The target is an HTH domain-containing protein from Eubacteriales.

Target sequence: MDAMERRCQIIEILCDAKMRVKMRDLASRFNVSVRTIRTDVDFLSITYPIETTRGRYNGGISFVEGYRPKNSRLTSVQRDFLHRVMPKVSKSDQEIIQSILHDFALTQ

Starting minibinder sequence: SSPVERMAEIVAEAIERGNPDLAYEAWAENGLYDPEVVLAIFRRAIELLEERHPGDPALRRQAARMRRKLEEVERANAARQ

In silico complex, binder last:
Amino acid sequence: MDAMERRCQIIEILCDAKMRVKMRDLASRFNVSVRTIRTDVDFLSITYPIETTRGRYNGGISFVEGYRPKNSRLTSVQRDFLHRVMPKVSKSDQEIIQSILHDFALTQ
Amino acid sequence: SSPVERMAEIVAEAIERGNPDLAYEAWAENGLYDPEVVLAIFRRAIELLEERHPGDPALRRQAARMRRKLEEVERANAARQ
């Protein structure tokens, strides 16, 4: 697993977590050092509002309170499917599909 | 344009759309993992956000927050070398 794939999975874990996530637990899960996880979190923190709380008992990482990323991304297969069906549906449904593509896909 | 410029455009667009996950998928596909290259991409993306949105206070605040974090990461990365 390369570093960017691991970083994407860290975001997914943070989205699903109900509590702060310990860097040691991530290191164990991905079979890498804590230092490697800290490097990953540093890079992710540039674009995601991630808090790192120090502390033996309550430490860990989380998104800042109130932040919820849009973690619903279209796969390429899903995006291609929506483009294929676009000419086959009503204009009102085309508007709905365009909204989905706009919100969950990068530009074509 | 350069690979750095192309990826910076993708990162900036992902931020403009409120979905930074879209940028990370493109990075995985393009294999740009060198830490110095990654930091250059973020720096250029922040510049693009600042250039394109001078009248948007929310995006300017976000770009400023990203720049402060980038500078922290750059200092930490340099100290490790």

Every structure and binding effect we discuss comes from computation, with nothing measured.

## Ala14Phe

We begin with Ala14Phe, in the binder's first helix, where alanine makes no lasting contact with the target. Per the model, this replacement probably lowers affinity. The variant has no reliable pose, perhaps because the ring needs more room than this position offers. The starting design remains our parent sequence.

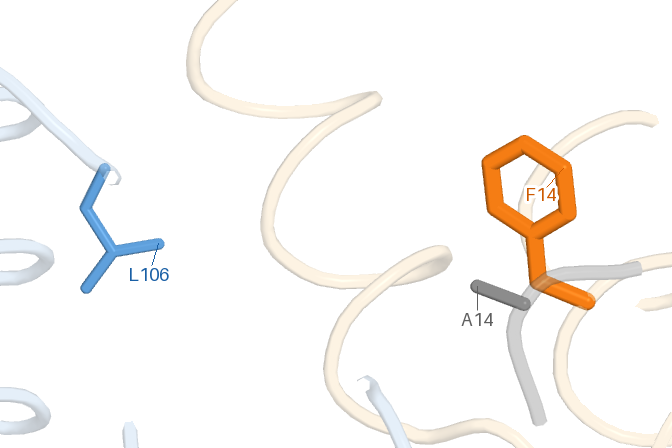
Ala14Phe near target Leu106, with the old side chain gray, the new one orange and target residues blue. Dashes in these pictures mark polar contacts in a single prediction; the text goes by what most predictions agree on, which may be fewer bonds.

## Leu22Ala

Leu22Ala shortens a second-helix side chain that rests against the target's Ala105 and Leu106. Once it is made, the binder is predicted to bind more loosely, so leucine stays. The model cannot place this variant with confidence; a lone methyl group may be too small to cover that nonpolar patch.

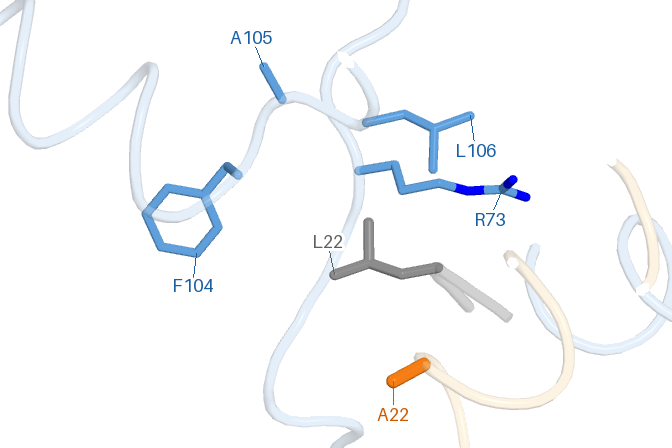
Leu22Ala beside target Arg73, Phe104, Ala105 and Leu106.

## Arg17Glu

In the binder's first helix, Arg17 lies against target His102 and hydrogen-bonds to its backbone. With Arg17Glu introduced, predicted affinity falls, and we keep arginine. No dependable pose emerges, though a plausible concern is that a negative side chain suits nearby backbone carbonyls poorly.

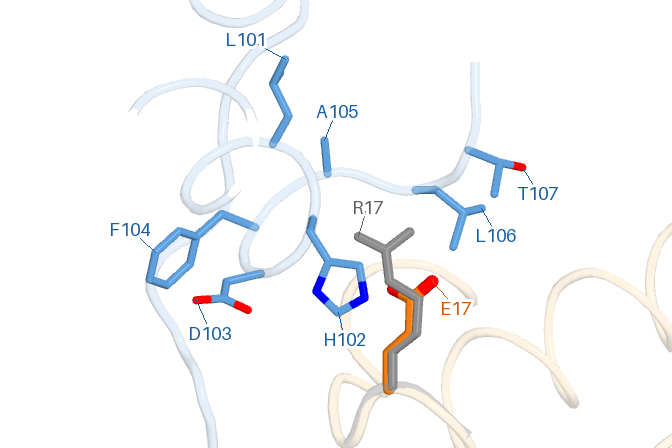
Arg17Glu, overlaid on the parent's pose, with target Leu101 through Thr107.

## Glu25Trp

Glu25Trp replaces a second-helix glutamate that forms a salt bridge with target Arg73. Modelled binding holds, and the parent sequence stands. Tryptophan finds no steady partner, while binder Leu22 loses target Leu106 and binder Tyr24 loses its hydrogen bond to target Thr47. The salt bridge therefore seems dispensable.

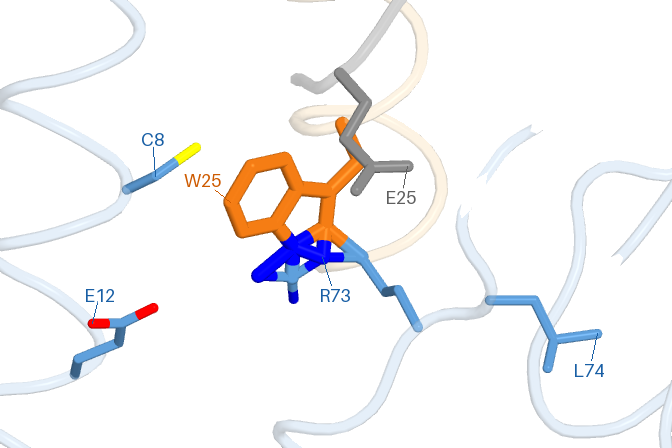
Glu25Trp with target Cys8, Glu12, Arg73 and Leu74.

## Asn19Leu

Now consider Asn19Leu, in the loop after the first helix, where asparagine touches target Lys70. The model suggests that it lowers affinity, so asparagine stays. There is no trustworthy pose to inspect, but asparagine readily adopts turn geometries that leucine disfavors, and the loop may depend on that.

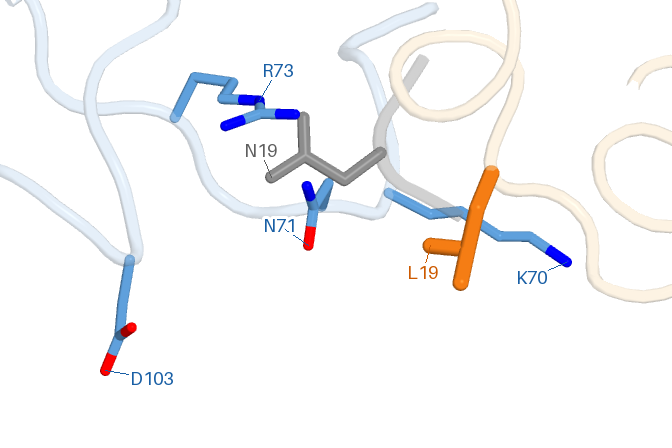
Asn19Leu near target Lys70, Asn71, Arg73 and Asp103.

## Arg17Met

Arg17Met takes us back to the arginine that contacts target His102, this time with an uncharged replacement. Once methionine is in, the binder is expected to bind more loosely, and we again keep arginine. The pose is uncertain; possibly this position prefers a side chain that can donate a hydrogen bond.

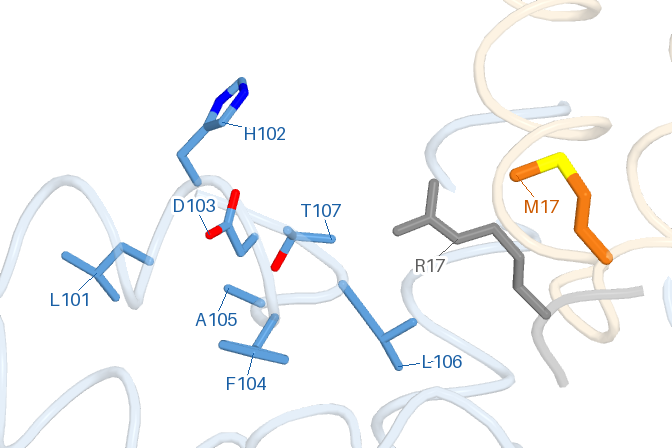
Arg17Met alongside target Leu101 through Thr107.

## Pro20Leu

Binder Pro20 opens the second helix and sits against target Tyr48. With Pro20Leu introduced, computed affinity holds steady, so proline remains. Leucine reaches both Thr47 and Tyr48 on the target, and binder Ala28 meets target Met4, but binder Ile15 loses Thr47. The gains and the loss may simply cancel.

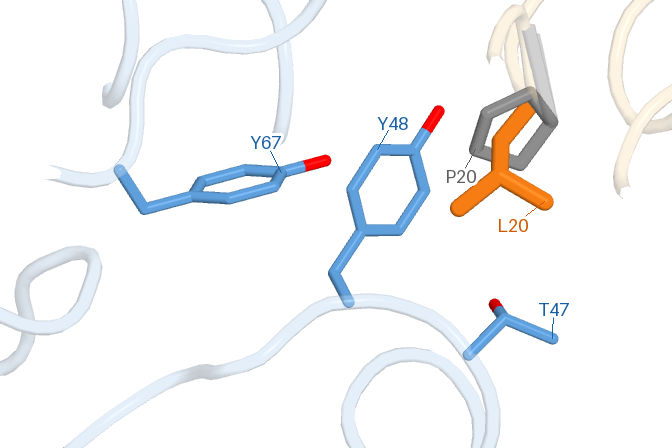
Pro20Leu with target Thr47, Tyr48 and Tyr67.

## Phe42Val

In the third helix, Phe42Val removes a ring that covers target Ile46 and Thr47. Predicted binding worsens, and we retain phenylalanine. The variant settles into no convincing pose. Valine is short and branches close to the backbone, so it may both fall short of the target and sit poorly in a helix.

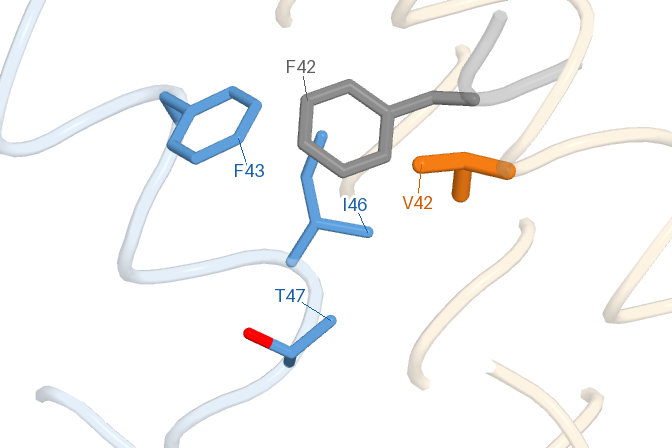
Phe42Val facing target Phe43, Ile46 and Thr47.

## Trp27Phe

Trp27Phe changes the second-helix aromatic that leans on target Met4. Per the model, it probably boosts affinity, and this variant becomes the parent sequence. Phenylalanine still touches Met4, while binder Tyr24 loses its hydrogen bond to target Thr47. Those contacts don't explain the gain, although the smaller ring may fit more comfortably.

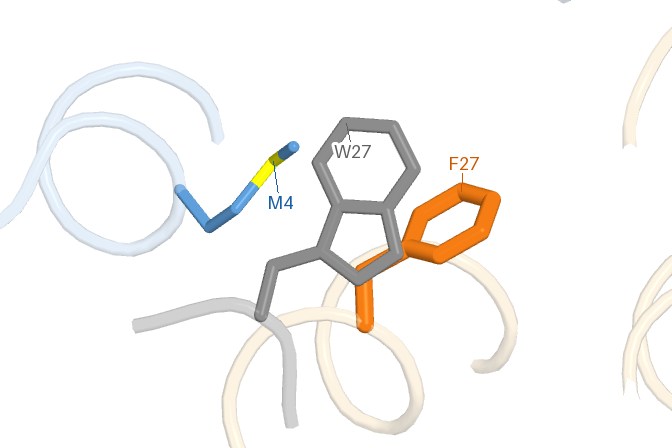
Trp27Phe next to target Met4.

## Lys69Ile

Moving to the fourth helix, Lys69Ile replaces a lysine lying along target Ser45 and Ile46. Once we make this change, the binder is predicted to bind far more loosely, so lysine stays. No reliable pose is found. Lysine's flexible chain and charged tip may suit a partly exposed site that stiff, nonpolar isoleucine cannot.

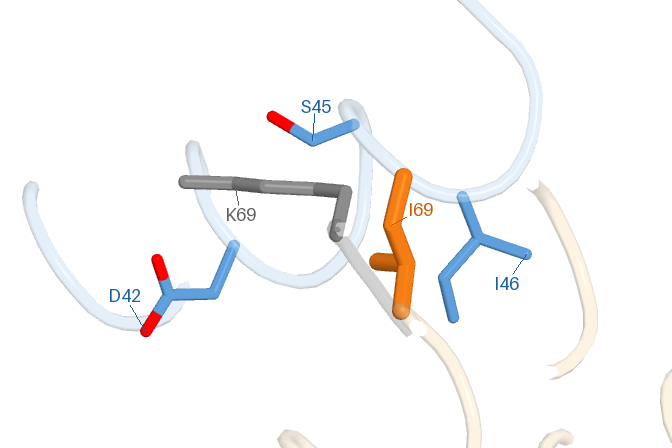
Lys69Ile with target Asp42, Ser45 and Ile46.

## Leu22Phe

In the current parent sequence, Leu22 touches target Leu106. With Leu22Phe introduced, modelled affinity is about the same, and we keep leucine. The ring reaches target Arg73, Phe104 and Leu106; binder Arg65 gains a hydrogen bond to the target's Ile46 backbone, while binder Tyr24 loses target Met4. Leucine apparently supplies enough nonpolar bulk already.

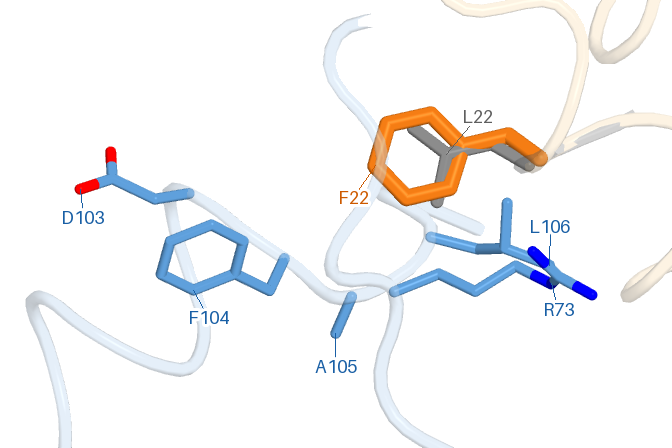
Leu22Phe among target Arg73 and Asp103 through Leu106.

## Gly18Glu

Gly18Glu adds a side chain to a loop residue that only grazes target Lys70. Predicted binding holds, leaving the parent sequence unchanged. Glutamate also just brushes the lysine, with no salt bridge, so placing opposite charges near each other seems insufficient here.

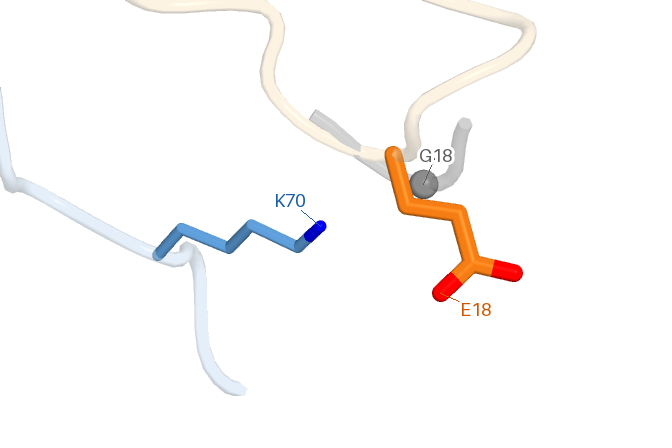
Gly18Glu near target Lys70.

## Tyr24Trp

Next is Tyr24Trp, in the second helix. Tyrosine contacts target Met4, Leu44 and Tyr48 and hydrogen-bonds to the backbone of target Phe43. According to the model, the replacement probably boosts affinity greatly, and it joins the parent sequence.

Tryptophan keeps those three packing partners, adds packing against Phe43, and makes its hydrogen bond to target Thr47 instead. Its larger ring likely fills this mostly nonpolar site better while still offering a hydrogen-bond donor.

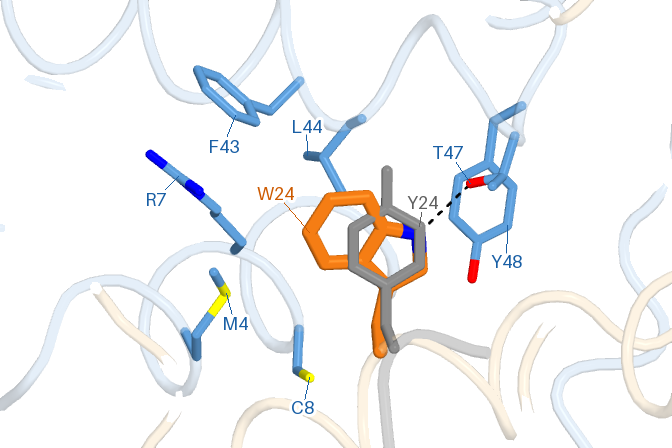
Tyr24Trp among target Met4, Phe43, Leu44, Thr47 and Tyr48.

## Phe27Trp

Phe27Trp restores the original residue against target Met4, now with binder Trp24 one helical turn away. Once it is back, the binder is expected to bind much more loosely, so phenylalanine stays. The Met4 contact persists, and binder Arg80 even picks up target Arg35, leaving the drop unexplained by contacts. Two tryptophans may crowd each other around Met4.

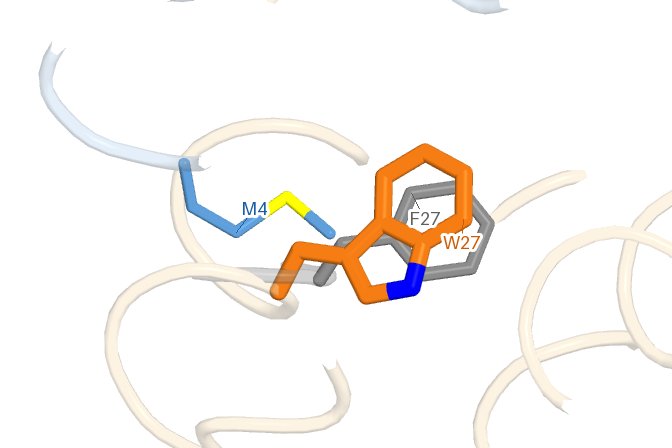
Phe27Trp beside target Met4.

## Phe42Leu

We return to binder Phe42, over target Ile46 and Thr47. With Phe42Leu introduced, predicted affinity holds steady, and the parent sequence stands. Leucine keeps only Ile46. Elsewhere in the binder, Trp24 now presses on Thr47, and Leu70 takes over from Met66 against Ile46. Leucine may have enough reach, unlike valine, for its neighbors to compensate.

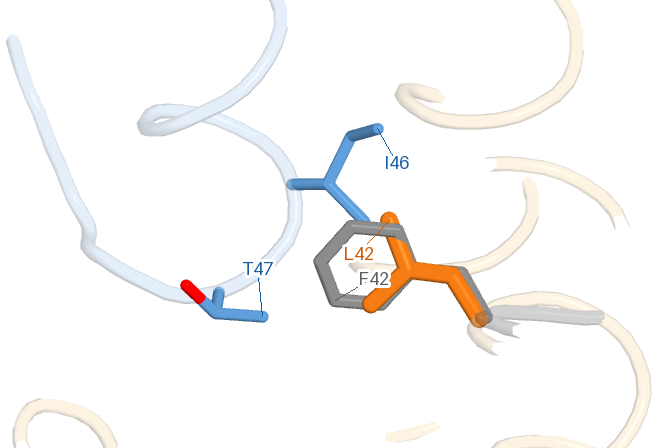
Phe42Leu facing target Ile46 and Thr47.

## Arg17Tyr

Arg17Tyr replaces the arginine that touches and hydrogen-bonds to target His102, and whose backbone now also bonds to target Lys70. Computed binding holds, and we stay with arginine. Tyrosine retains only the backbone bond, so the His102 contacts appear optional. Perhaps a large side chain with a donor group is enough, but the parent sequence has also changed since the glutamate and methionine variants.

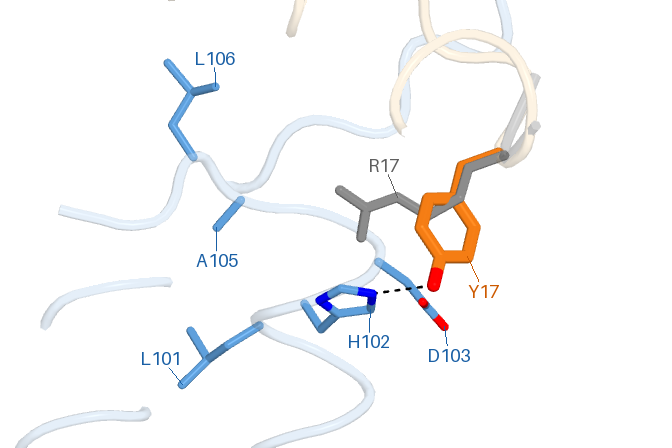
Arg17Tyr with target Leu101, His102, Asp103, Ala105 and Leu106.

## Met66Phe

Met66Phe alters a fourth-helix methionine that rests on target Ile46. Per the model, it probably lowers affinity sharply, so methionine remains. The ring contacts target Thr47 instead, and binder Asp21 gains packing against target Tyr48. A rigid ring may be unable to follow methionine's path, disturbing the fit around Ile46.

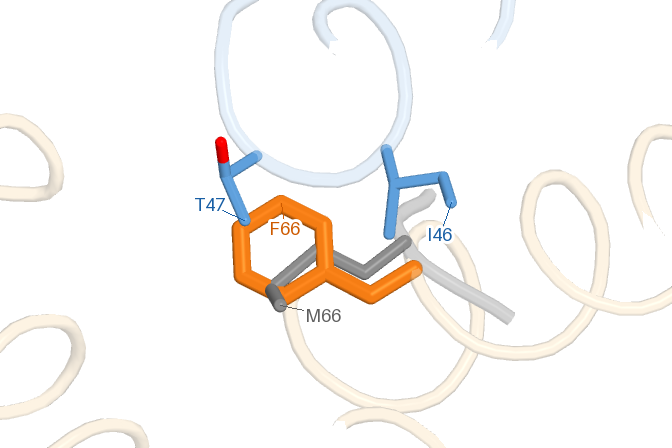
Met66Phe near target Ile46 and Thr47.

## Tyr33Thr

Tyr33Thr lies in the loop after the second helix, where tyrosine touches target Asp2 and Met4 and hydrogen-bonds to Asp2. Once threonine is in place, the binder is predicted to bind more tightly, and we carry it forward. Only the packing against Asp2 survives, so the contacts don't account for the improvement. A smaller residue might let the target's amino-terminal end settle more easily.

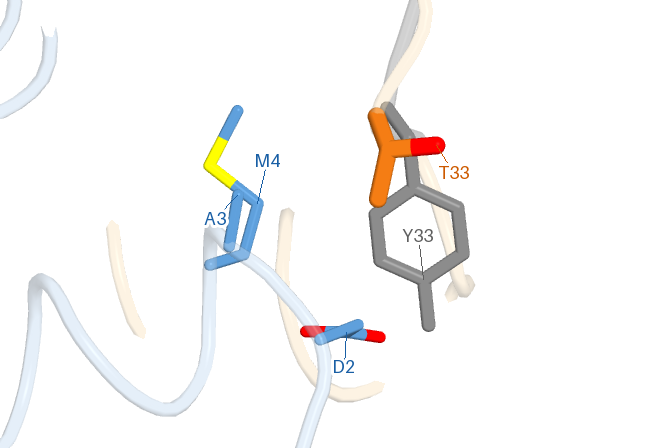
Tyr33Thr beside target Asp2, Ala3 and Met4.

## Ile10Met

In the first helix, binder Ile10 scarcely reaches target Leu106 and Gln108. With Ile10Met introduced, expected affinity is essentially unchanged, so isoleucine stays. Methionine settles against Leu106, binder Glu13 gains hydrogen bonds to target Thr107, and binder Asp21 gains one to the target's Asn71 backbone. These additions may be too exposed to contribute much.

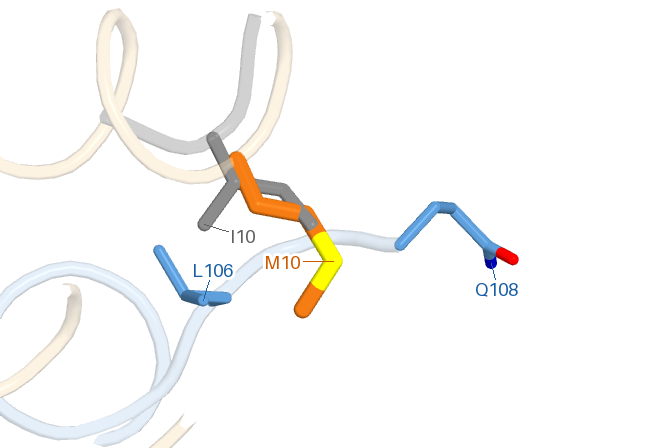
Ile10Met with target Leu106 and Gln108.

## What the predictions favor

The best design overall carries Tyr24Trp, Trp27Phe and Tyr33Thr. It has a confidently modelled interface and is predicted to bind far better than the starting design.

Final sequence: SSPVERMAEIVAEAIERGNPDLAWEAFAENGLTDPEVVLAIFRRAIELLEERHPGDPALRRQAARMRRKLEEVERANAARQ

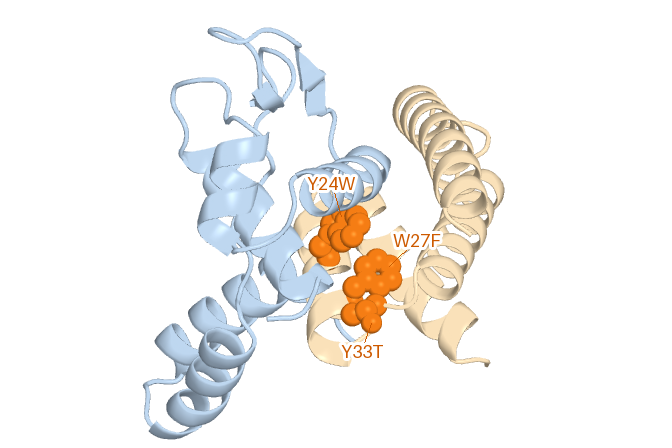
The final complex, with the target pale blue, the binder pale orange and side chains that differ from the start as orange spheres.

So what does this target want? The predictions favor a binder that covers the largely nonpolar surface formed by its Met4, Phe43, Leu44, Ile46, Thr47 and Tyr48. On the binder, that means tryptophan at 24 for packing and a hydrogen bond, with the smaller phenylalanine at 27 and threonine at 33. Around target Ile46, they favor phenylalanine or leucine at binder position 42, flexible methionine at 66 and lysine at 69. Toward target Leu106, binder position 22 takes leucine or phenylalanine, while 17 accepts arginine or tyrosine.

The predictions argue against shrinking binder position 22 to alanine or 42 to valine, and against phenylalanine at 14 or 66, glutamate or methionine at 17, leucine at 19, tryptophan at 27 and isoleucine at 69. Extra contacts alone often leave predicted binding unchanged; what seems to count is a side chain whose size and shape suit its site.